# Remodelling a Nanobody Interface on a DUF3795 Domain-Containing Protein

The target is a DUF3795 domain-containing protein from Eubacteriales.

Target sequence: MEPVMIAPCGMNCELCVSRQREKKKCPGCRGGDGHKPAGCVNCVIRNCARLPGSGFCYDCGQYCARIKSLDKRYRTSYGMSMLDNLEDLRTLGMEAFLRREEKRWTCPHCGAMLCVHRDKCPSCGVKWR

Starting nanobody, numbered sequentially along the chain rather than by an antibody scheme: QVQLQESGGGLVQPGGSLRLSCTASESLSGIYSMGWYRQISGKERELVARIYLFRDFEDYSDSVKGRFTITRDNTKNTVYLQMNSLKRGDTAVYYCNARFSDSEDGRKIWGQGTQVTVSS

Folding the sequences together gives this model.
């Protein structure tokens, strides 16, 4: 997993269905807008003026309603917490955080990378959530 | 309001074992994750182990990996931390933590803390 694939909001874009598809893979939130979903191109968190290009929402000093709303949606629908990712990243640093992410998102049955938007492993089909 | 009750701390010799328990006052089904943090004197509170209740996955800090095991018992609304091969550096106040699935701001709830002392 690459550091650039961790969005300002704490999303791990390596786990996104748009990143994992066979063609026209999303370059991640920090990449160019080509092949990026329209909602990500226009994302108010990604485009936040308070967070120039290399920052994370934990740099803002206090989590705003926008990041809290995204966190709730991803936590309840997909089993990924943006706020947990942000705090883990802040306290561990990027290298240790990515090592944990690789373990966290590996299918326990076949070892393939999971997709956060799918309740089943993309490779073996075992339900993981 | 959900509350967390911790137990199992105490004094133990190096190489010894302890088992911490954390019981939620209601069903675990409304909880996204439960885990243990510790505060070593003079340091910031750090994650020790966390279990995601929506899947079978456990996080461990590198300093406890292979020695500590987090488990759950949904019928007792309880999460356990089995601590083996304890070292003097594991001396800390251990806090149970829960994060709710439906919290608007993702609030964490903390237990009272339990002292673990590893000393000969």
């Amino acid at each position: 997993m690459e550091p650039v694939m961790i969005a300002p909001c704490g999303m791990n874009c390596e786990l996104c269905v748009s990143r994992q598809r066979e063609k026209k893979k999303c370059p991640g939130c920090r990449g160019g807008d080509g092949h990026k979903p329209a909602g990500c191109v226009n994302c108010v968190i990604r485009n936040c003026a308070r967070l120039p290009g290399s920052g994370f929402c934990y740099d803002c000093g206090q989590y705003c309603a926008r990041i809290k709303s995204l966190d709730k949606r991803y936590r309840t629908s997909y089993g990924m917490s943006m706020l947990d990712n942000l705090e883990d990243l802040r306290t561990l640093g990027m290298e240790a955080f990515l090592r944990r992410e690789e373990k966290r998102w590996t299918c326990p049955h076949c070892g393939a990378m999971l997709c956060v938007h799918r309740d089943k492993c993309p490779s073996c089909g075992v339900k993981w959530r | 309001q959900v509350q967390l009750q911790e137990s199992g701390g105490g004094l133990v010799q190096p190489g010894g074992s302890l088992r911490l328990s954390c019981t939620a006052s209601e069903s675990l089904s409304g909880i996204y994750s439960m885990g243990w943090y510790r505060q070593i004197s003079g340091k910031e509170r750090e994650l020790v182990a966390r279990i995601y209740l929506f899947r079978d996955f456990e996080d461990y800090s590198d300093s406890v990996k292979g020695r500590f095991t987090i488990t759950r018992d949904n019928t007792k609304n309880t999460v356990y931390l089995q601590m083996n091969s304890l070292k003097r550096g594991d001396t800390a106040v251990y806090y149970c933590n829960a994060r709710f699935s439906d919290s608007e701001d993702g609030r964490k709830i903390w237990g009272q803390g339990t002292q673990v002392t590893v000393s000969s």

Both the structures and the effects described here are computed by a structure prediction model, not measured, and may not reflect real binding.

## 1. Y52->H with D102->G

The first step made two swaps in the nanobody, Y52->H in CDR2 and D102->G in CDR3. Together they were predicted to be strongly damaging, and the starting design remained the running best. Y52 had stacked against the target's R104 and hydrogen-bonded to it, while D102 sat loosely near the target's K72 and R75. With both swaps in place the model no longer settled on a reliable placement, so there are no new contacts to compare. A plausible reason is that the pair gave up both a large aromatic ring and a negative charge facing a basic surface. The two effects cannot be separated here.

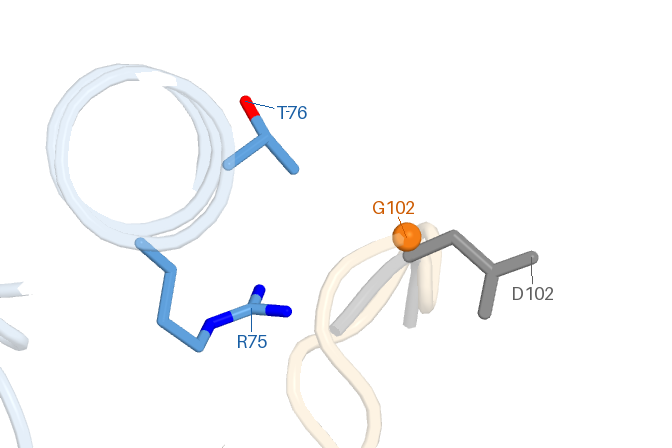
Close-up of D102->G, with the old side chain in gray, the new one in orange and the target's R75 and T76 in blue. Dashes in these pictures mark polar contacts in a single prediction; only those that persist from model to model count as bonds in the text.

## 2. F57->A

The next step tested F57->A, near the end of CDR2. The calculation strongly disfavored it, and the running best was unchanged. In the running best, the F57 ring lay against the target's K103 and R104, covering the carbon-rich parts of two long basic side chains. Alanine keeps only a single methyl group, and the predicted complex lost its definition. The likely reason is size: alanine is too small to cover what the ring covered.

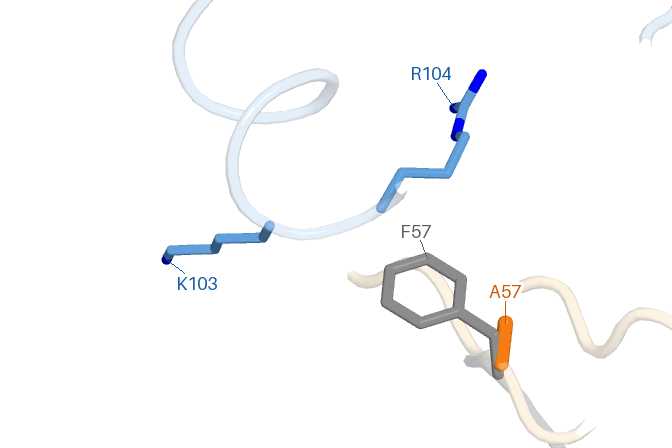
Close-up of F57->A, with the variant laid onto the earlier design's pose and the target's K103 and R104 drawn.

## 3. G106->R

This step swapped G106->R in CDR3, giving a long, positively charged side chain to a position that had none. The predicted effect was strongly negative, and the swap was not carried forward. G106 had made only marginal contact with the target's D71 and R75. Arginine might have been expected to pair with D71, but no dependable arrangement emerged. One inference is that a bulky positive group is hard to place at a spot that also borders the target's R75.

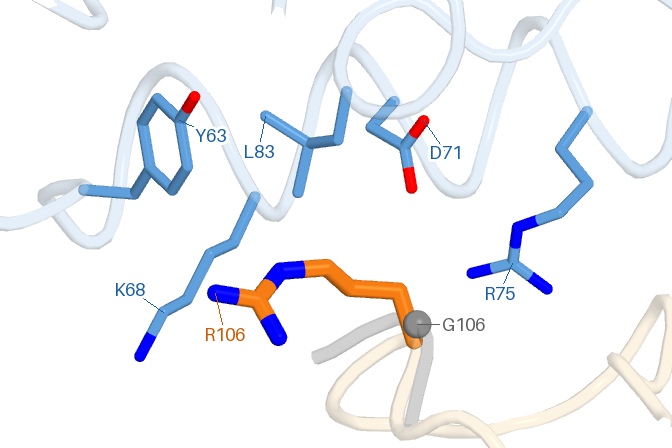
Close-up of G106->R, with the target's Y63, K68, D71, R75 and L83 drawn.

## 4. S33->T

Here the swap was S33->T, in CDR1, which adds one methyl group and keeps the hydroxyl. Predicted affinity was lower, though not drastically so, and the running best stood. S33 had only grazed the target's D84, and T33 held no lasting contact with the target at all. Elsewhere, the nanobody's F54 no longer packed against the target's R129. The extra bulk may have disturbed the neighboring loops slightly, but these small contact changes do not fully account for the result.

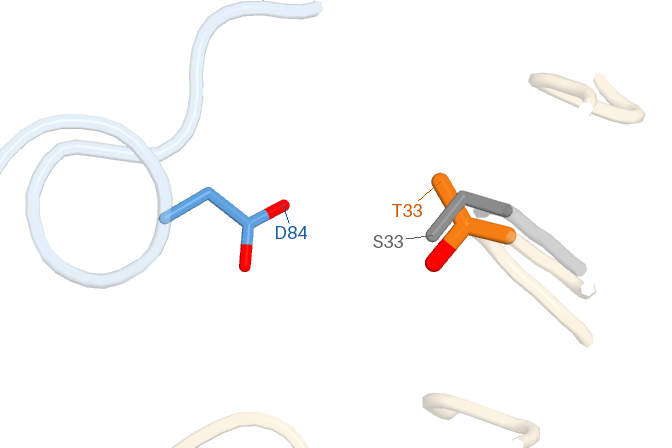
Close-up of S33->T, with the target's D84 drawn.

## 5. R50->H with D105->Y

Two swaps came together in this step: R50->H in CDR2 and D105->Y in CDR3. The combination was predicted to be severely harmful, so neither was kept. R50 had formed a salt bridge with the target's D88, despite sitting near the like-charged R100 and R104. D105 had rested against the target's K68. The modelled complex became too uncertain to read any replacement contacts. Both swaps removed a charge that faced an opposite one, which is a reasonable explanation, but the share owed to each is unknown.

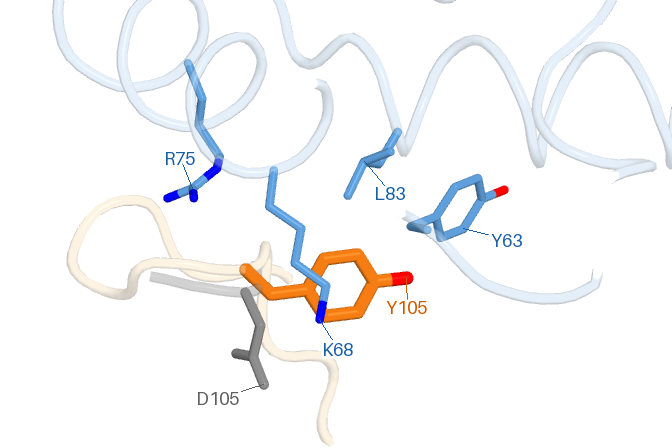
Close-up of D105->Y, with the target's Y63, K68, R75 and L83 drawn.

## 6. Y32->F with D59->S

This step paired Y32->F in CDR1 with D59->S in CDR2. The calculation disfavored the pair heavily, and the running best did not change. Y32 had packed on the target's R75, G79 and S81, and its side chain had hydrogen-bonded to the backbone of G79 and S81. D59 had formed a salt bridge with the target's R104 and lain against R100, although it was also near the acidic D88. Once both were swapped, the interface could not be modelled with confidence. The loss of D59's negative charge beside two arginines is one likely contributor, but this step alone cannot assign the blame.

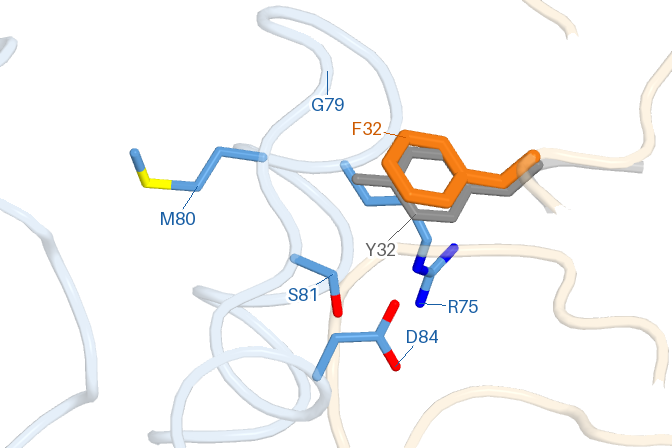
Close-up of Y32->F, with the variant laid onto the earlier design's pose and the target's R75, G79, M80, S81 and D84 drawn.

## 7. Y52->N

Position 52 in CDR2 was revisited, this time with Y52->N alone. The swap was predicted to be damaging, if less so than the pair that had included histidine here, and it was dropped. Y52's stacking and hydrogen bond with the target's R104 disappeared; N52 instead hydrogen-bonded to the backbone of G79. The surroundings rearranged too. The nanobody's R99 gave up its salt bridge with the target's D71 but packed on R75, F57 lost its packing on K103, and K108 gained a salt bridge with E87. The new polar contacts evidently did not compensate, probably because asparagine has no aromatic surface to lay against R104.

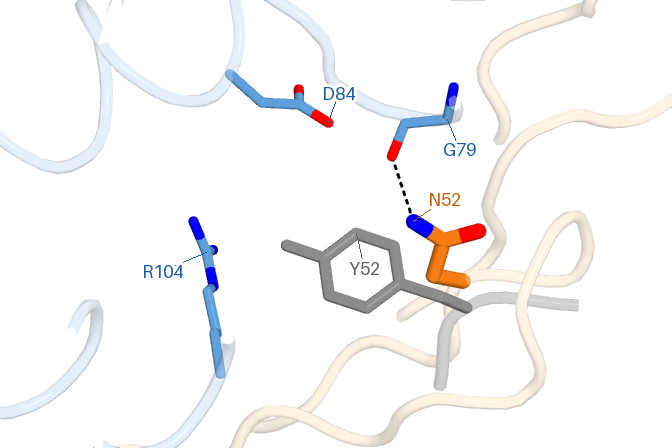
Close-up of Y52->N, with the target's G79, D84 and R104 drawn.

## 8. R55->H with F57->A

This step made two swaps within CDR2, R55->H and F57->A. The predicted effect was again strongly negative, leaving the running best in place. R55 had packed on the target's W128, and its side chain had hydrogen-bonded to the backbone of R104; F57 had covered K103 and R104. No trustworthy pose remained afterward. Since F57->A had been just as harmful by itself, losing that ring is a sufficient explanation. What R55->H contributed, for good or ill, stays hidden.

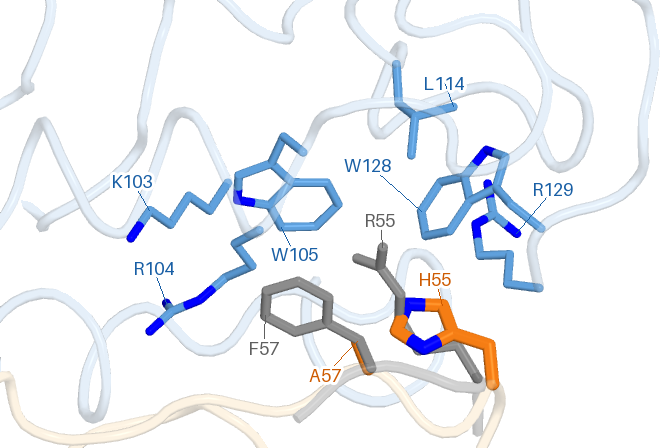
Close-up of R55->H and F57->A, with the variant laid onto the earlier design's pose and the target's K103, R104, W105, L114, W128 and R129 drawn.

## 9. Y52->W

Position 52 was tried once more, with Y52->W, exchanging one aromatic side chain for a larger one. The calculation favored this swap, and the design carrying W52 became the running best. Where Y52 had engaged only the target's R104, W52 packed on both R100 and R104 and hydrogen-bonded to D84. Nearby, the nanobody's Y32 gained a hydrogen bond to R104, F54 packed on Y78, and D59 formed a salt bridge with R100. The simplest inference is that tryptophan's broader ring system covers more of this arginine-rich surface, which also fits the poor showing of asparagine.

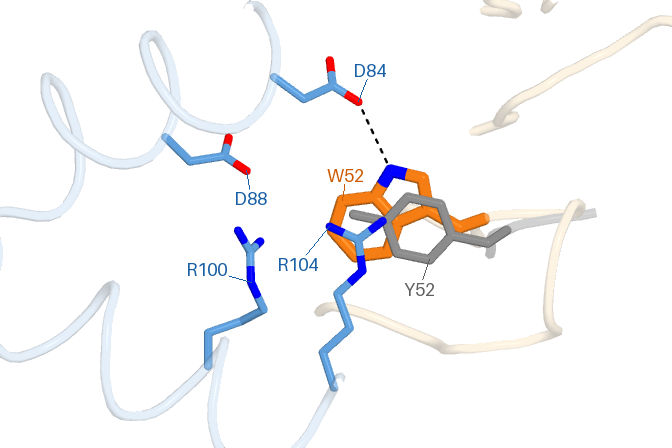
Close-up of Y52->W, with the target's D84, D88, R100 and R104 drawn.

## 10. R55->Q

With W52 in place, the next swap was R55->Q in CDR2, which trades a positive side chain for a neutral polar one. It was predicted to be advantageous, and Q55 joined W52 in the running best. R55's side chain had hydrogen-bonded to the backbone of the target's R104 and T106 while packing on W128. Q55 kept the bond to the R104 backbone and the packing on W128, and added a hydrogen bond to the R104 side chain. Y32 lost its own bond to R104. Removing a positive charge beside a basic residue is the probable benefit.

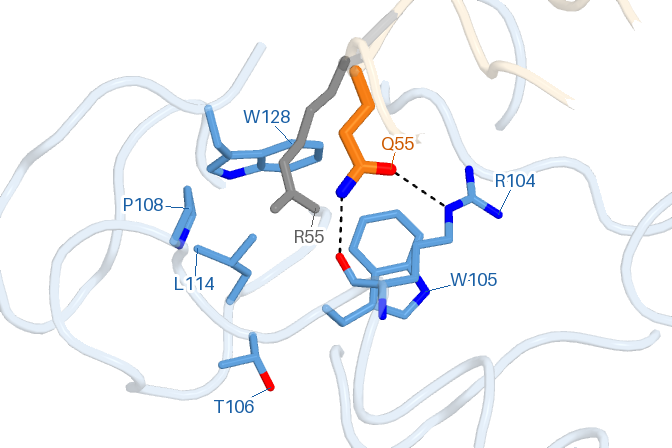
Close-up of R55->Q, with the target's R104, W105, T106, P108, L114 and W128 drawn.

## 11. R50->S

This step swapped R50->S in CDR2, without a partner. Predicted affinity was lower, and R50 was retained in the running best. Its salt bridge with the target's D88 vanished, and S50 had no steady contact to replace it. The whole binding pose shifted: the nanobody's R99 took over a salt bridge with D88, Y32 hydrogen-bonded to D84, and Q55 packed on R104. In exchange, Y32 lost its packing on R75 and G79 and its bond to the G79 backbone. Serine is short and uncharged, so it probably cannot hold the acidic patch that R50 had held.

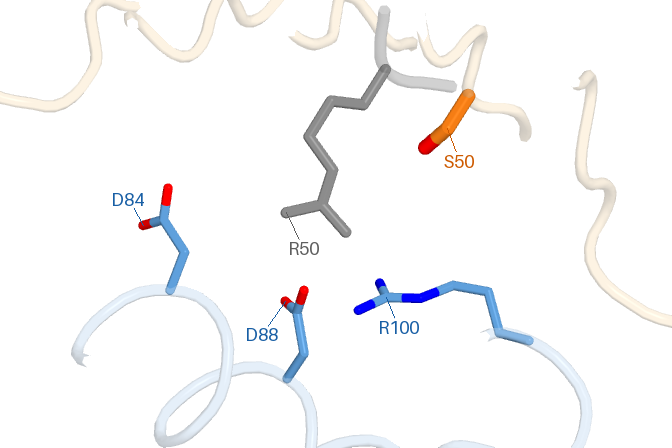
Close-up of R50->S, with the target's D84, D88 and R100 drawn.

## 12. Y32->F

Y32->F, in CDR1, was now tested on its own, removing a single hydroxyl group. It was predicted to be harmless, making almost no difference, so the running best kept Y32. F32 still packed on the target's R75, G79 and S81, but the side-chain hydrogen bonds to the backbone of G79 and S81 were gone. The ring therefore seems to matter more than the hydroxyl. This also makes D59->S the likelier source of the trouble in step 6, though the nanobody had changed elsewhere in the meantime.

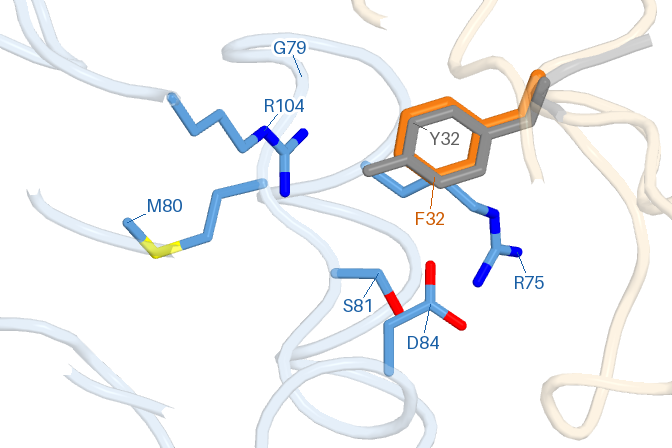
Close-up of Y32->F, with the target's R75, G79, M80, S81, D84 and R104 drawn.

## 13. D102->E

In this step D102->E lengthened an acidic side chain in CDR3 while preserving its charge. The calculation strongly disfavored it, and D102 stayed. The aspartate had made only glancing contact with the target's K72 and R75. After the swap, the prediction offered no placement firm enough to interpret. Charge cannot be the reason, since it did not change, and the earlier contacts were too slight to explain so large an effect.

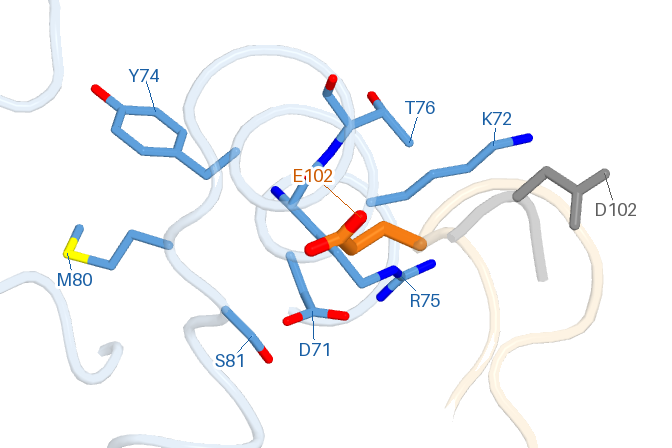
Close-up of D102->E, with the variant laid onto the earlier design's pose and the target's D71, K72, Y74, R75, T76, M80 and S81 drawn.

## 14. Y32->K with R50->Y

Two swaps were combined here, Y32->K in CDR1 and R50->Y in CDR2. The pair was predicted to be highly damaging, and the running best was left alone. Y32 had packed on the target's R75, G79 and S81, and R50 had paired with D88. The new interface was not resolved with any certainty. Lysine puts a positive charge near R75 in place of a ring, while tyrosine cannot supply the charge that D88 had met. Either change could be responsible, or both.

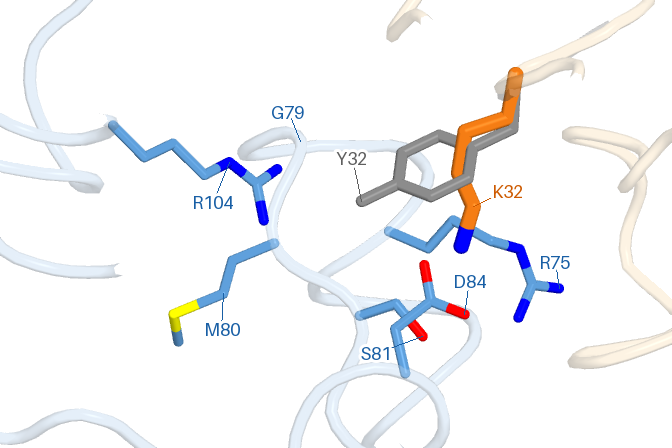
Close-up of Y32->K, with the variant laid onto the earlier design's pose and the target's R75, G79, M80, S81, D84 and R104 drawn.

## 15. Y32->N

CDR1 was probed again with Y32->N, a small polar side chain in place of the ring. The predicted effect was negative, and Y32 was kept. N32 still packed on the target's R75, but contact with G79 and S81 was lost, including the hydrogen bonds to their backbone. W52 also lost its bond to D84, and R99 its salt bridge with D71. Additional packing by Q55 on R104 and W105, and by F57 on R100, did not make up the difference. Because phenylalanine had been tolerated here, the missing ring is the better explanation than the missing hydroxyl.

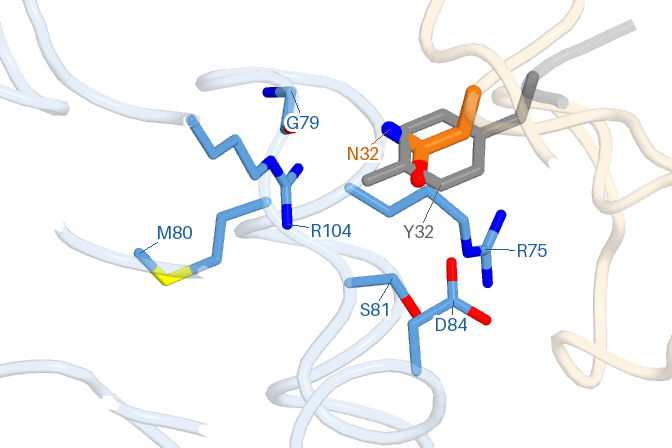
Close-up of Y32->N, with the target's R75, G79, M80, S81, D84 and R104 drawn.

## 16. S101->Y with D102->E

This step changed two neighbors in CDR3, S101->Y and D102->E. Together they were predicted to be helpful, and both entered the running best. The backbone of residue 101 kept its hydrogen bond to the target's R75, while the new Y101 side chain packed on R75 and T76. E102 formed a salt bridge with K72, which D102 had only approached. Y32 bonded to R104, and K108 paired with E87, although R99 lost its salt bridge with D71 and Q55 its packing on W128. As D102->E had been harmful alone, the gain appears to depend on Y101, perhaps through its added aromatic surface. S101->Y was not isolated.

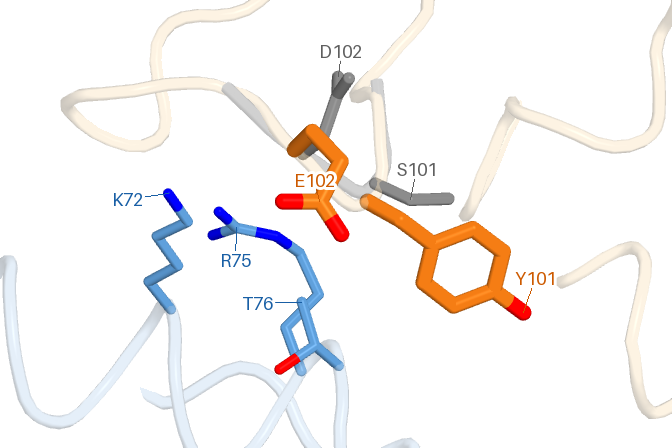
Close-up of S101->Y and D102->E, with the target's K72, R75 and T76 drawn.

## 17. F54->S with G106->N

This step joined F54->S in CDR2 with G106->N in CDR3. The calculation was indifferent to the pair, and the running best was not replaced. F54 had packed on the target's G79, W128 and R129, whereas S54 merely skimmed them. N106, by contrast, packed on Y63 and L83. Q55 regained W128 and R99 regained its salt bridge with D71, while Y32's bond to R104 and K108's salt bridge with E87 were lost. Gains and losses may have balanced, but a cost at 54 could be masking a benefit at 106.

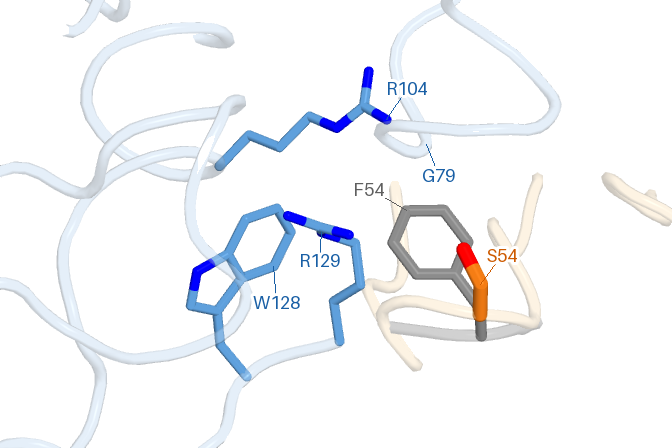
Close-up of F54->S, with the target's G79, R104, W128 and R129 drawn.

## 18. F54->G

The last step took F54->G by itself, removing the CDR2 side chain altogether. It was predicted to be severely damaging, so F54 remained. G54 kept only a faint contact with the target's W128. Y32 lost its hydrogen bonds to the backbone of G79 and S81 along with its packing on S81, and new packing by Q55 and F57 did not offset this. Serine had also given up most of the ring's contacts without a net penalty, so lost packing may not be the whole story. Glycine's added flexibility could contribute, or N106 may have compensated in step 17.

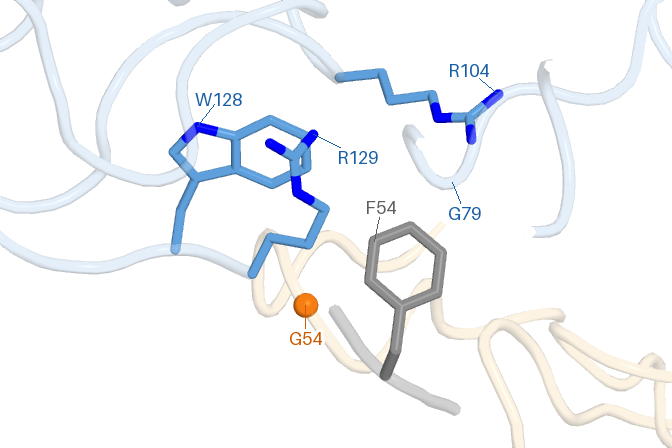
Close-up of F54->G, with the target's G79, R104, W128 and R129 drawn.

## The best design

The overall best was the design from step 16, carrying Y52->W, R55->Q, S101->Y and D102->E. Its predicted affinity was far higher than that of the starting nanobody.

Final design: QVQLQESGGGLVQPGGSLRLSCTASESLSGIYSMGWYRQISGKERELVARIWLFQDFEDYSDSVKGRFTITRDNTKNTVYLQMNSLKRGDTAVYYCNARFYESEDGRKIWGQGTQVTVSS

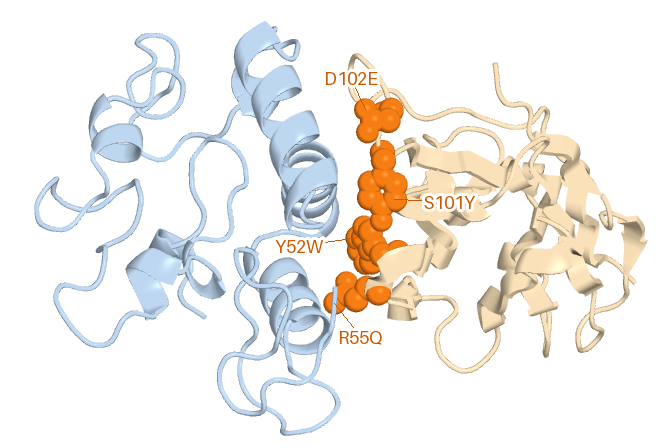
The whole final complex, with the target in pale blue, the binder in pale orange and the side chains that differ from the start shown as orange spheres.

## What this target wants from a binder

The predictions favor a nanobody that lays aromatic rings over the target's basic side chains and places charges opposite their counterparts. Position 52 is the clearest case: tryptophan, spanning R100 and R104, was preferred to tyrosine, and asparagine was worse. Position 57 needs a large side chain over K103 and R104, since alanine failed both times it appeared. Position 32 wants a ring near R75, G79 and S81; tyrosine and phenylalanine served about equally, and asparagine did not.

Charge matters just as much. Arginine at 50 suits the acidic D84 and D88, and serine there was a poor substitute. An acidic residue at 59 fits beside R100 and R104, though its removal was tested only alongside another swap. At 55, next to R104, neutral glutamine was preferred to arginine.

In CDR3, Y101 and E102 are best treated as a unit facing R75, T76 and K72, because E102 without Y101 was predicted to be harmful. Position 54 is less settled: phenylalanine is the safe choice, glycine is best avoided, and serine was tested only together with N106.

What to avoid, then, is shrinking the rings at 32, 52 and 57, giving up the positive charge at 50, and placing a long positive side chain at 106. Lysine at 32 also looks unpromising beside R75, but it was tried only in combination, so that warning is tentative.